# Redesigning a nanobody against glutaredoxin

The target is a glutaredoxin from Thermoactinomycetaceae.

Target sequence: MNNQQVTLLTHPGCFGGRRARNYLKNQRIPFEEIHWSEIPSEFRNKLNSLVVVSPTILVGNRVLRGFDSDQFQQVYHQQVKDE

Starting nanobody, numbered sequentially along the chain: QVKLEESGGGLVQAGRSLRLSCAASEHLSRFFLIGWFRQAPGKERESVAVISLVEDETSYADSVKGRFTISRDNAKKTLYLQMNSLKPEDTAVYYCAAFLLRRGVRVSWGQGTQVTVSS

A model of the two together, with the target as the first chain:
């Protein structure tokens, strides 16, 4: 059973973010979306992964930079053992 | 509820070193971001050093680069800040804070530990 939580972090106007959102909706995969502006200001702009690459996709404890549907499928549907 | 407890502060002469510790009630791998912040009297709280525990990416305030190092010990559920070449302007209350990307928890703050650097 796939219990992995999916979280989508996006910047405003991010084309890849829209693609990822549409993909997750079409696949009926539950996800939580957090916009970059919702990250507490104390942490925002402090890390390259939050500034340079959008979207950031969390799948369990794995972090995917940018959206590639093949990469996402490999991570989401592979056997996952949460540590 | 996540609990964070800082320790290691104190009074120290300029040029010397201190190491701060932040003990967490949960495994550090559960936090998306965790870091050290400080607030001097009459000043706004500022970020000192932040680490992504998913990717081990770090970020430092310009004023501490090359002098401070953030690190962690997952087995002890502890985050560290090594502070070298301390200056009087480093005097502040230092806080540990963790950011979770999970429902119901956003940011947890520790109580703070005082660092005072005398000239």
């Amino acid at each position: 059973m796939n219990n992995q939580q999916v979280t989508l972090l996006t910047h405003p106007g991010c084309f890849g973010g829209r693609r990822a959102r549409n993909y997750l909706k079409n696949q009926r995969i539950p996800f939580e979306e957090i916009h970059w502006s919702e990250i507490p200001s104390e942490f925002r702009n402090k890390l390259n992964s939050l500034v340079v690459v959008s979207p950031t996709i969390l799948v369990g404890n794995r972090v995917l930079r940018g959206f590639d549907s093949d990469q996402f499928q490999q991570v989401y549907h592979q056997q996952v053992k949460d540590e | 509820q996540v609990k964070l407890e800082e320790s290691g502060g104190g009074l120290v002469q300029a040029g010397r070193s201190l190491r701060l510790s932040c003990a967490a009630s949960e495994h550090l791998s559960r936090f998306f971001l965790i870091g050290w912040f400080r607030q001097a009297p009459g000043k706004e709280r500022e970020s000192v050093a932040v680490i992504s525990l998913v990717e081990d990416e770090t970020s430092y305030a310009d004023s501490v680069k090359g002098r401070f190092t953030i690190s962690r010990d997952n087995a002890k559920k502890t985050l560290y800040l090594q502070m070298n070449s301390l200056k009087p302007e480093d005097t502040a209350v230092y806080y540990c804070a963790a950011f979770l990307l999970r429902r119901g928890v956003r940011v947890s703050w520790g109580q703070g530990t005082q660092v005072t650097v005398s000239s």

Nothing here is measured experimentally; all structures and binding effects are computational predictions.

## 1. F32D

Binder F32, in CDR1, rests against target L9, L50 and L58. What happens when aspartate replaces it?

Result: The variant is a poorer predicted binder than the starting design and cannot be placed reliably on the target. A short, charged side chain probably suits these leucines poorly.

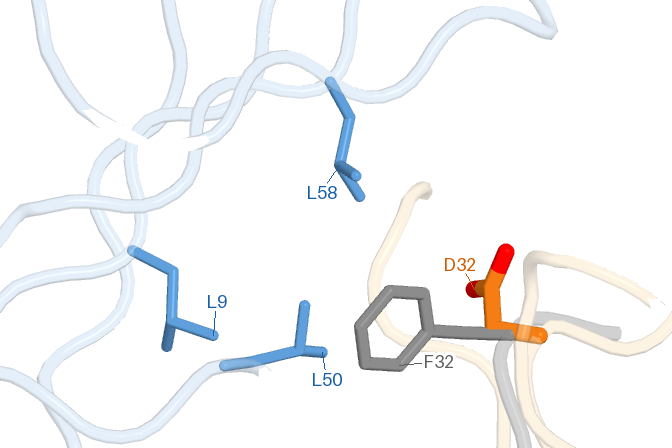
F32D, with the old side chain in gray, the new one in orange, and target L9, L50 and L58 in blue. The close-ups each come from a single predicted structure, whose polar contacts are dashed; some don't hold up in repeat predictions, and the text doesn't count them.

## 2. T58N

In CDR2, binder T58 only grazes target L47. Does T58N make a difference?

Result: Predicted binding is about unchanged, so the starting design remains the running best. N58 has no consistent target contact, and nearby gains and losses may cancel out.

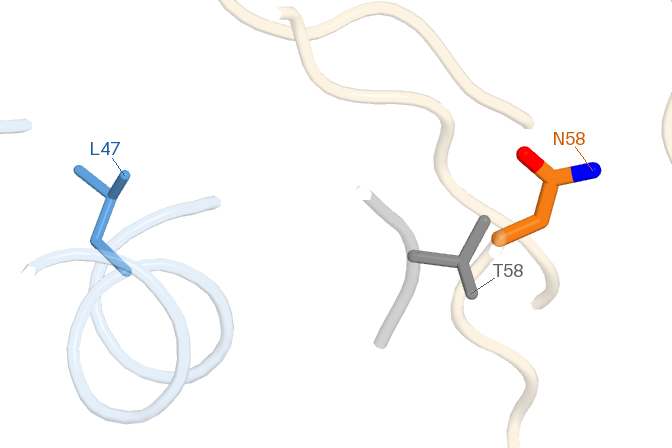
T58N beside target L47.

## 3. F32G, L33I and E55S

Binder F32 meets the target's leucine patch, L33 touches target F43 and L47, and E55 forms a salt bridge with target R65. How do F32G, L33I and E55S fare together?

Result: They are expected to hurt, and no reliable binding arrangement emerges. Losing the F32 ring is a plausible cause, though the other replacements may contribute.

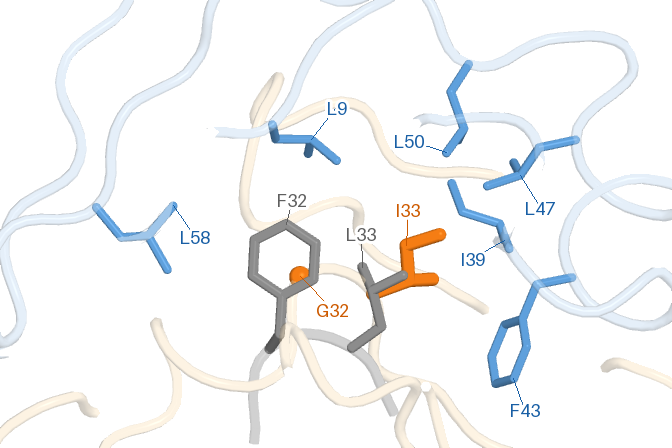
L33I and F32G with target L9, F43, L47, L50 and L58.

## 4. V105A

Binder V105, in CDR3, makes no consistent contact with the target. What does shortening it to alanine do?

Result: V105A comes out far ahead in the prediction and becomes the running best. A105 also lacks a consistent contact, but binder F32 gains target T56, and binder L33 trades target L47 for L50. Other contacts are lost, and these changes do not clearly explain so large a gain.

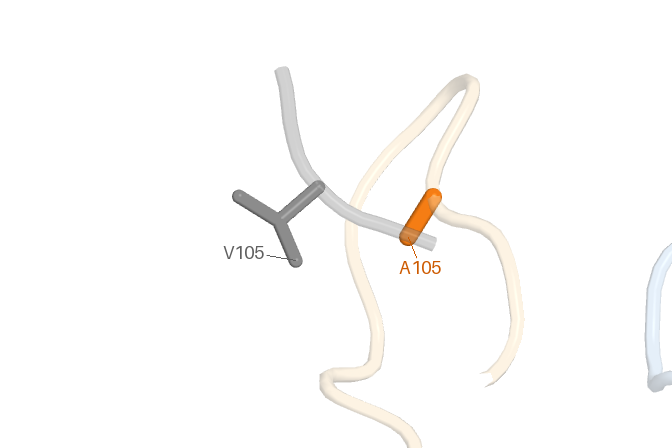
V105A, with no target residue near enough to draw.

## 5. I34L, E57N and R103F

Binder I34 in CDR1 brushes target F43. Binder E57 in CDR2 lies along target L47, N48 and S49, hydrogen bonding to the latter two, while binder R103 in CDR3 hydrogen bonds to target E32 and E33. What follows from I34L, E57N and R103F?

Result: The combination is predicted to destabilize the complex greatly. N57 bonds to the backbone of target L50 instead, F103 keeps only the backbone bond to target E32, and binder F32 loses target L50 and L58. No single replacement can be blamed.

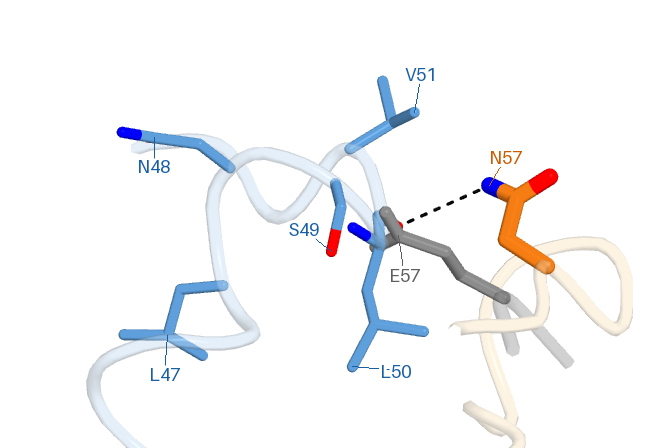
E57N with target L47, N48, S49, L50 and V51.

## 6. L33F

Binder L33 now sits against target F43 and L50. How does an aromatic ring compare here?

Result: L33F comes out behind in the prediction. F33 reaches target F43, K46 and L47, but its binder neighbor F32 loses target L50 and T56. The extra bulk may disturb how CDR1 settles.

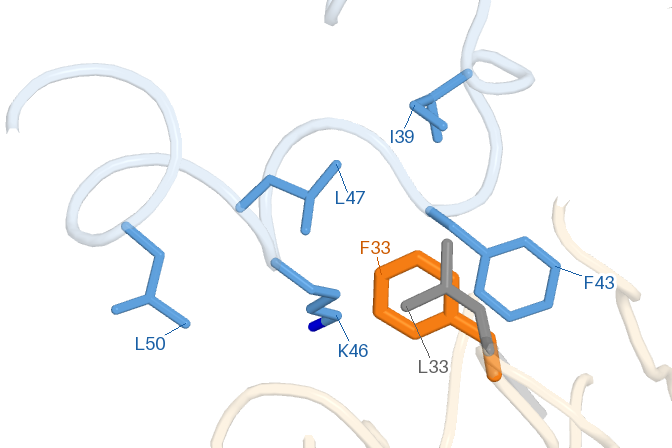
L33F among target F43, K46, L47 and L50.

## 7. L33Y, S52M and V107T

Binder L33 contacts target F43 and L50, S52 in CDR2 skims target L47 and S49, and V107 in CDR3 covers target P40 and F43. What do L33Y, S52M and V107T bring?

Result: This variant is a poorer predicted binder. Y33 meets target I39, F43 and L47, M52 leans on target L47, and T107 gives up target P40 while hydrogen bonding to target E42. Binder F32 again loses target T56, so a ring at position 33 may be part of the cost.

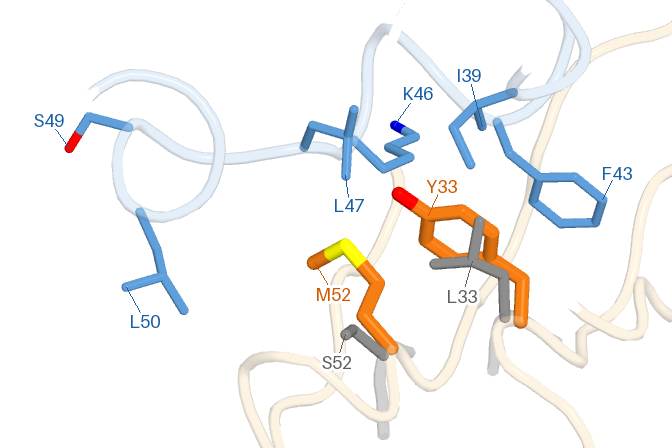
L33Y and S52M with target I39, F43, L47, S49 and L50.

## 8. E57N, T58M and A97V

Binder E57 hydrogen bonds to target N48 and S49, T58 grazes target L47, and A97 in CDR3 just reaches target F43. How does the complex respond to E57N, T58M and A97V?

Result: Together they are expected to hurt considerably. The nanobody shifts, N57 lacks the old hydrogen bonds, and M58 has no consistent partner. V97 presses against target F43 as binder V50 loses it. Lost polar contacts and crowding could both contribute.

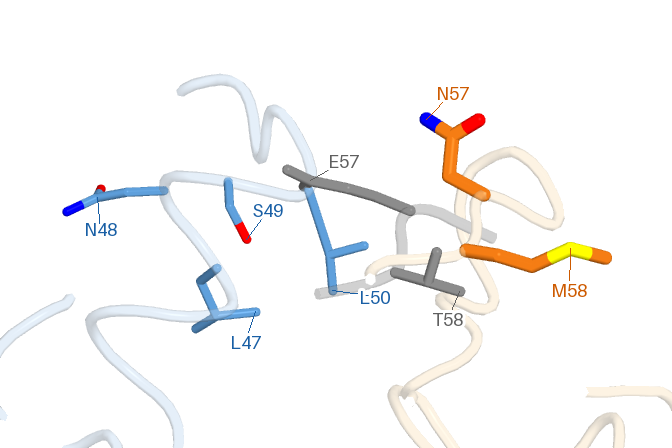
E57N and T58M near target L47, N48, S49 and L50.

## 9. F32L

Binder F32 spans target L9, L50, T56 and L58. What happens with leucine, which is also hydrophobic?

Result: F32L falls far behind in the prediction. L32 retains only target L9. Hydrophobicity alone seems insufficient, and the broad, flat phenyl ring probably bridges a patch that leucine cannot cover.

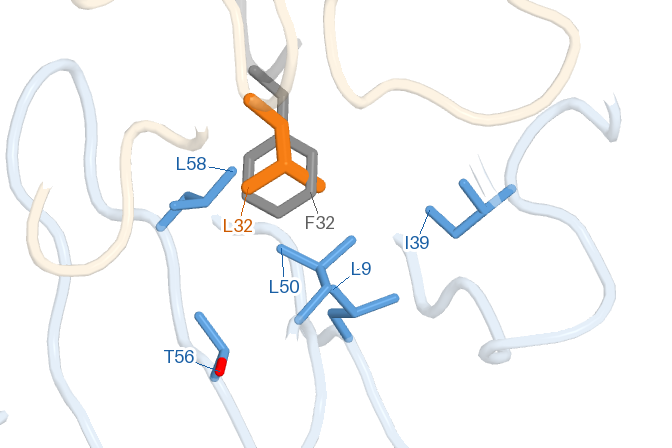
F32L with target L9, L50, T56 and L58.

## 10. S29F, L33W and V107W

Binder S29 in CDR1 brushes target N61, L33 meets target F43 and L50, and V107 meets target P40 and F43. What is the effect of the aromatic replacements S29F, L33W and V107W?

Result: The variant is a much poorer predicted binder, with no dependable placement on the target. Crowding around target F43 is plausible, but there are no reliable contacts to check this against.

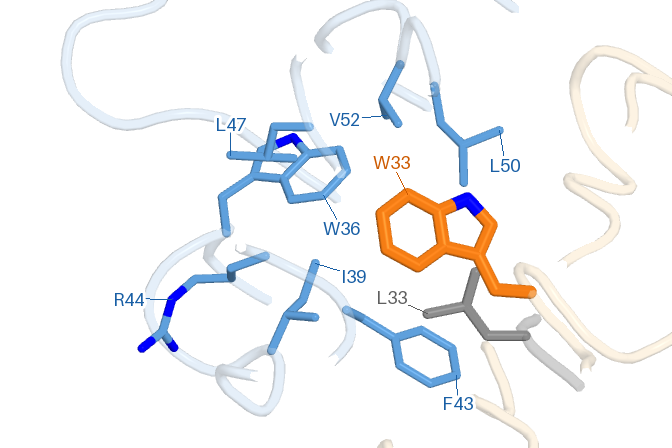
L33W with target W36, I39, F43, L47 and L50.

## 11. R102G

Binder R102, in CDR3, makes only glancing contact with target E32 and I34. Does removing its side chain matter?

Result: R102G is predicted to destabilize the complex markedly. G102 forms a backbone hydrogen bond to target E32, yet CDR2 loses packing against target S49 and V63. The local contacts do not explain the size of the loss.

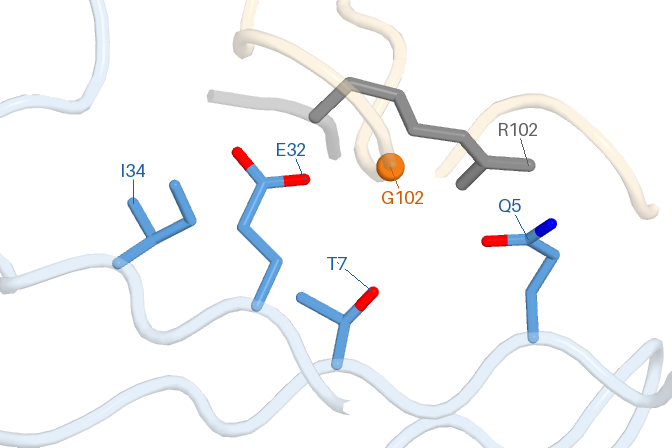
R102G beside target Q5, T7, E32 and I34.

## 12. E55L, F99L and R102G

Binder E55 in CDR2 pairs with the charge of target R65. In CDR3, binder F99 rests on target P40, and R102 skims target E32 and I34. Where do E55L, F99L and R102G lead?

Result: The variant is a better predicted binder and becomes the running best, keeping V105A. The nanobody shifts position. L55 lies against target V63 and R65, with a backbone hydrogen bond to the latter, L99 meets target I39 and F43, and G102 makes only light contact.

Since R102G alone is expected to hurt, the leucines probably supply the gain through nonpolar packing, or change the setting around the glycine. Neither is tested separately.

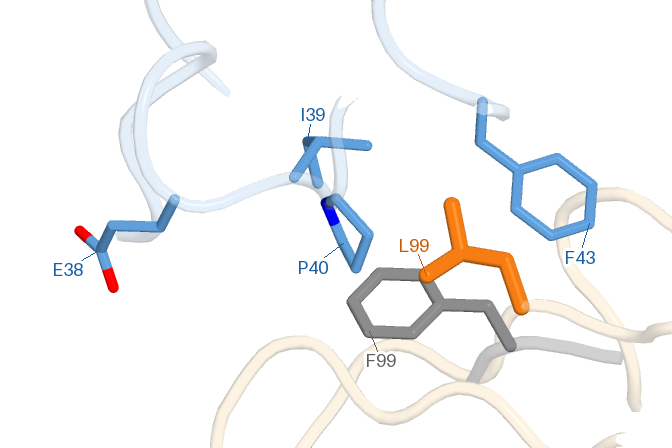
F99L with target E38, I39, P40 and F43.

## 13. E57L

Binder E57 now lies against target L50 and V51. How does leucine do beside these nonpolar residues?

Result: E57L is expected to hurt. L57 keeps target L50 but loses V51, and binder L55 loses its packing against target R65. A contact with nonpolar residues apparently need not call for a nonpolar side chain.

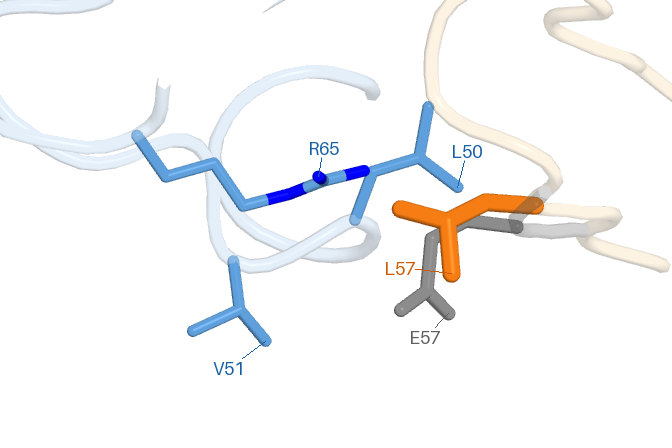
E57L near target L50, V51 and R65.

## 14. R30S, E57S and G102R

Binder R30 in CDR1 grazes target N61, E57 touches target L50 and V51, and G102 skims target T7, E32 and I34. What do R30S, E57S and G102R change?

Result: The prediction is roughly level, and the running best stays. S57 touches target L50 and hydrogen bonds to its backbone, while S30 and R102 make little or no contact. Serine seems tolerable at 57 and glycine dispensable at 102, although opposing effects could be hidden.

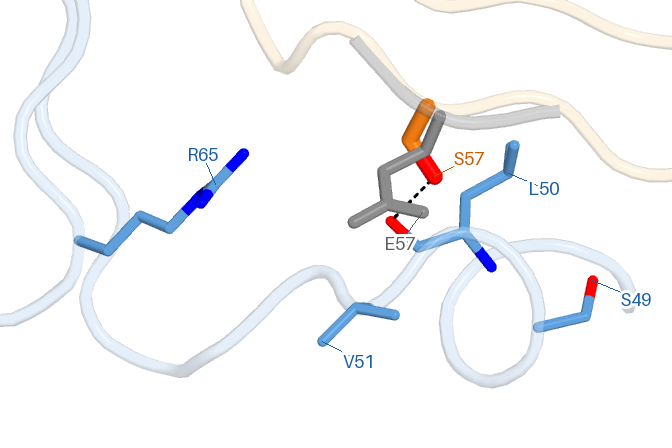
E57S with target S49, L50, V51 and R65.

## 15. E57F

Binder E57 still rests against target L50 and V51. What if phenylalanine takes its place?

Result: E57F comes out behind in the prediction. F57 holds only target L50, and binder F32 loses target V52. Together with E57L, this suggests that bulky hydrophobic groups fit poorly beside this target loop.

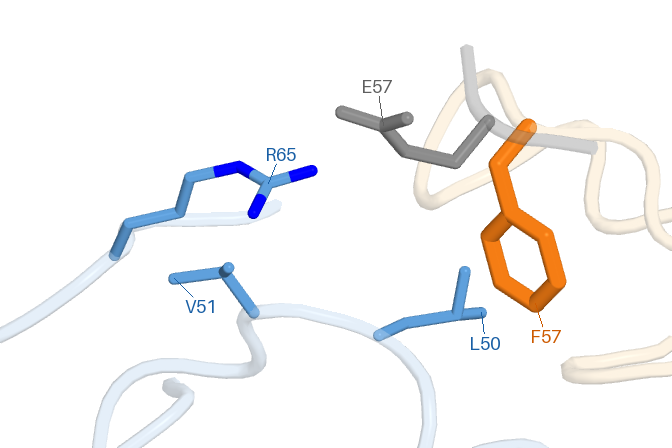
E57F beside target L50, V51 and R65.

## 16. A97Y

Binder A97 now sits directly against target F43. How does tyrosine fare next to that ring?

Result: A97Y is predicted to destabilize the complex substantially. Y97 touches target F43 and binder W109 joins it, but binder L33 and V50 both lose that residue. The larger side chain probably displaces partners that already fit.

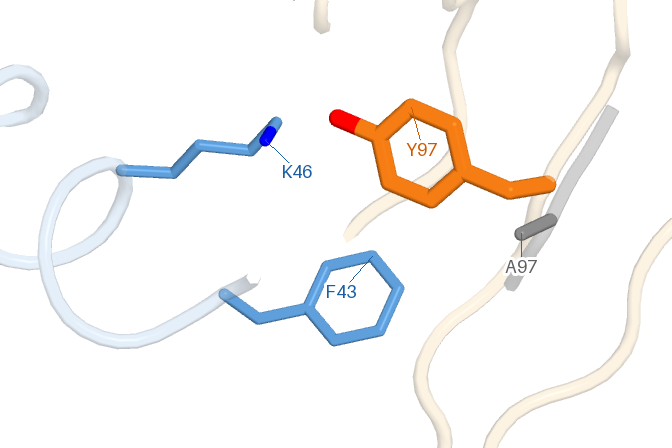
A97Y with target F43 and K46.

## 17. R30M

Binder R30 has only a marginal contact with target N61. What does uncharged methionine do here?

Result: R30M is expected neither to help nor to hurt appreciably, and is not kept. M30 makes no lasting target contact, consistent with a position at the edge of the interface.

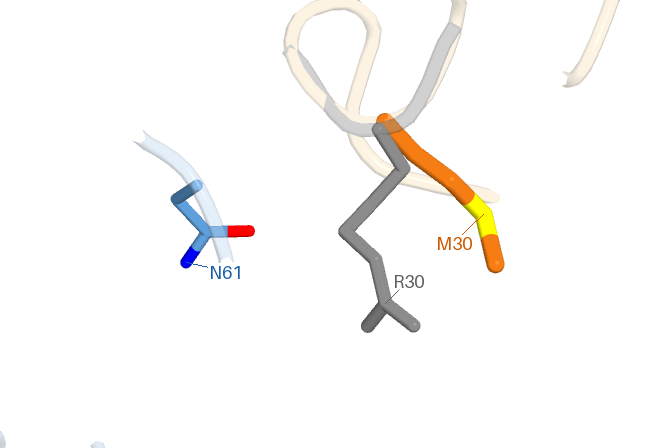
R30M near target N61.

## 18. S59L, L99I and G102R

Binder S59 in CDR2 hydrogen bonds to target K46 and S49 and touches target L50. Binder L99 meets target I39 and F43, and G102 skims target T7, E32 and I34. How do S59L, L99I and G102R compare?

Result: They give a much poorer predicted binder. L59 touches target K46 and L50 without the hydrogen bonds, I99 loses target I39, and R102 bonds to the backbone of target G60. Binder F32 also loses target L9, V52 and T56. The missing hydroxyl and altered packing may share the blame.

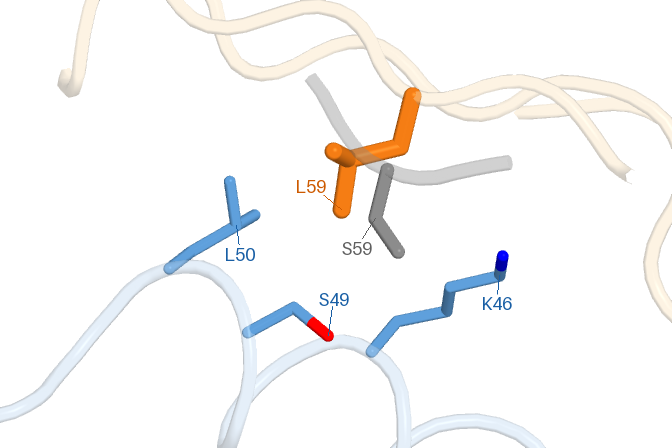
S59L with target K46, S49 and L50.

## 19. F32W, T58Y and A105G

Binder F32 covers target L9, V52, T56 and L58, T58 brushes target L50, and A105 now rests on target I39. What comes of F32W, T58Y and A105G?

Result: The variant lands far behind in the prediction. W32 keeps only target L9 and L58, Y58 stays peripheral, and G105 loses target I39. Tryptophan may be too large for the patch, but its effect is not isolated.

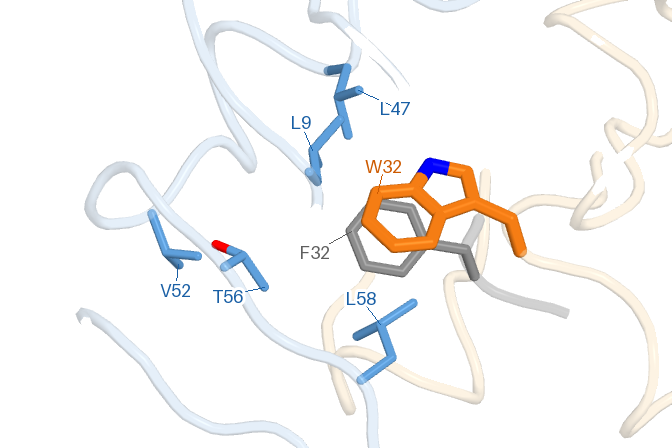
F32W among target L9, L47, V52, T56 and L58.

## The final design and what the target favors

The overall best is variant 12, carrying E55L, F99L, R102G and V105A. It is a far better predicted binder than the start, with moderate confidence in its modelled interface.

Final sequence: QVKLEESGGGLVQAGRSLRLSCAASEHLSRFFLIGWFRQAPGKERESVAVISLVLDETSYADSVKGRFTISRDNAKKTLYLQMNSLKPEDTAVYYCAALLLGRGARVSWGQGTQVTVSS

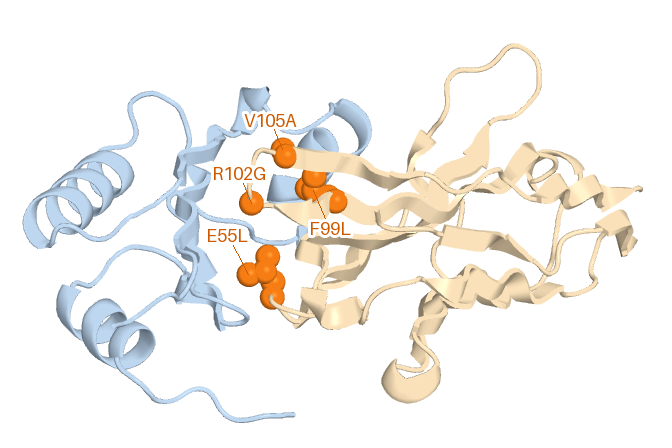
The final complex, with the target in pale blue, the binder in pale orange, and side chains that differ from the start as orange spheres.

The predictions favor phenylalanine at binder position 32, spanning target L9, V52, T56 and L58. Aspartate and leucine are each expected to hurt there, as are the combinations containing glycine or tryptophan.

Around F43 on the target's helix, they favor modest aliphatic side chains: binder L33, V50, A97, L99 and V107, alongside framework F37. Alanine is preferred to valine at binder 105, which ends up beside target I39.

Along the target's strands, the favored design places binder V54 and L55 against target V63, and binder L101 against target I34 and L58. Support for L55 and L99 comes only from a combined replacement.

Polar groups complete the modelled interface. Binder S59 hydrogen bonds to target K46 and S49, framework R45 forms a salt bridge with target E42, and the CDR3 backbone bonds to target E32. Binder 57 appears best left as glutamate, or possibly serine.

The predictions argue against aromatic rings at binder 33 and 97 and bulky hydrophobic residues at 57. On this surface, they favor side chains that fit closely and leave their neighbors' contacts intact.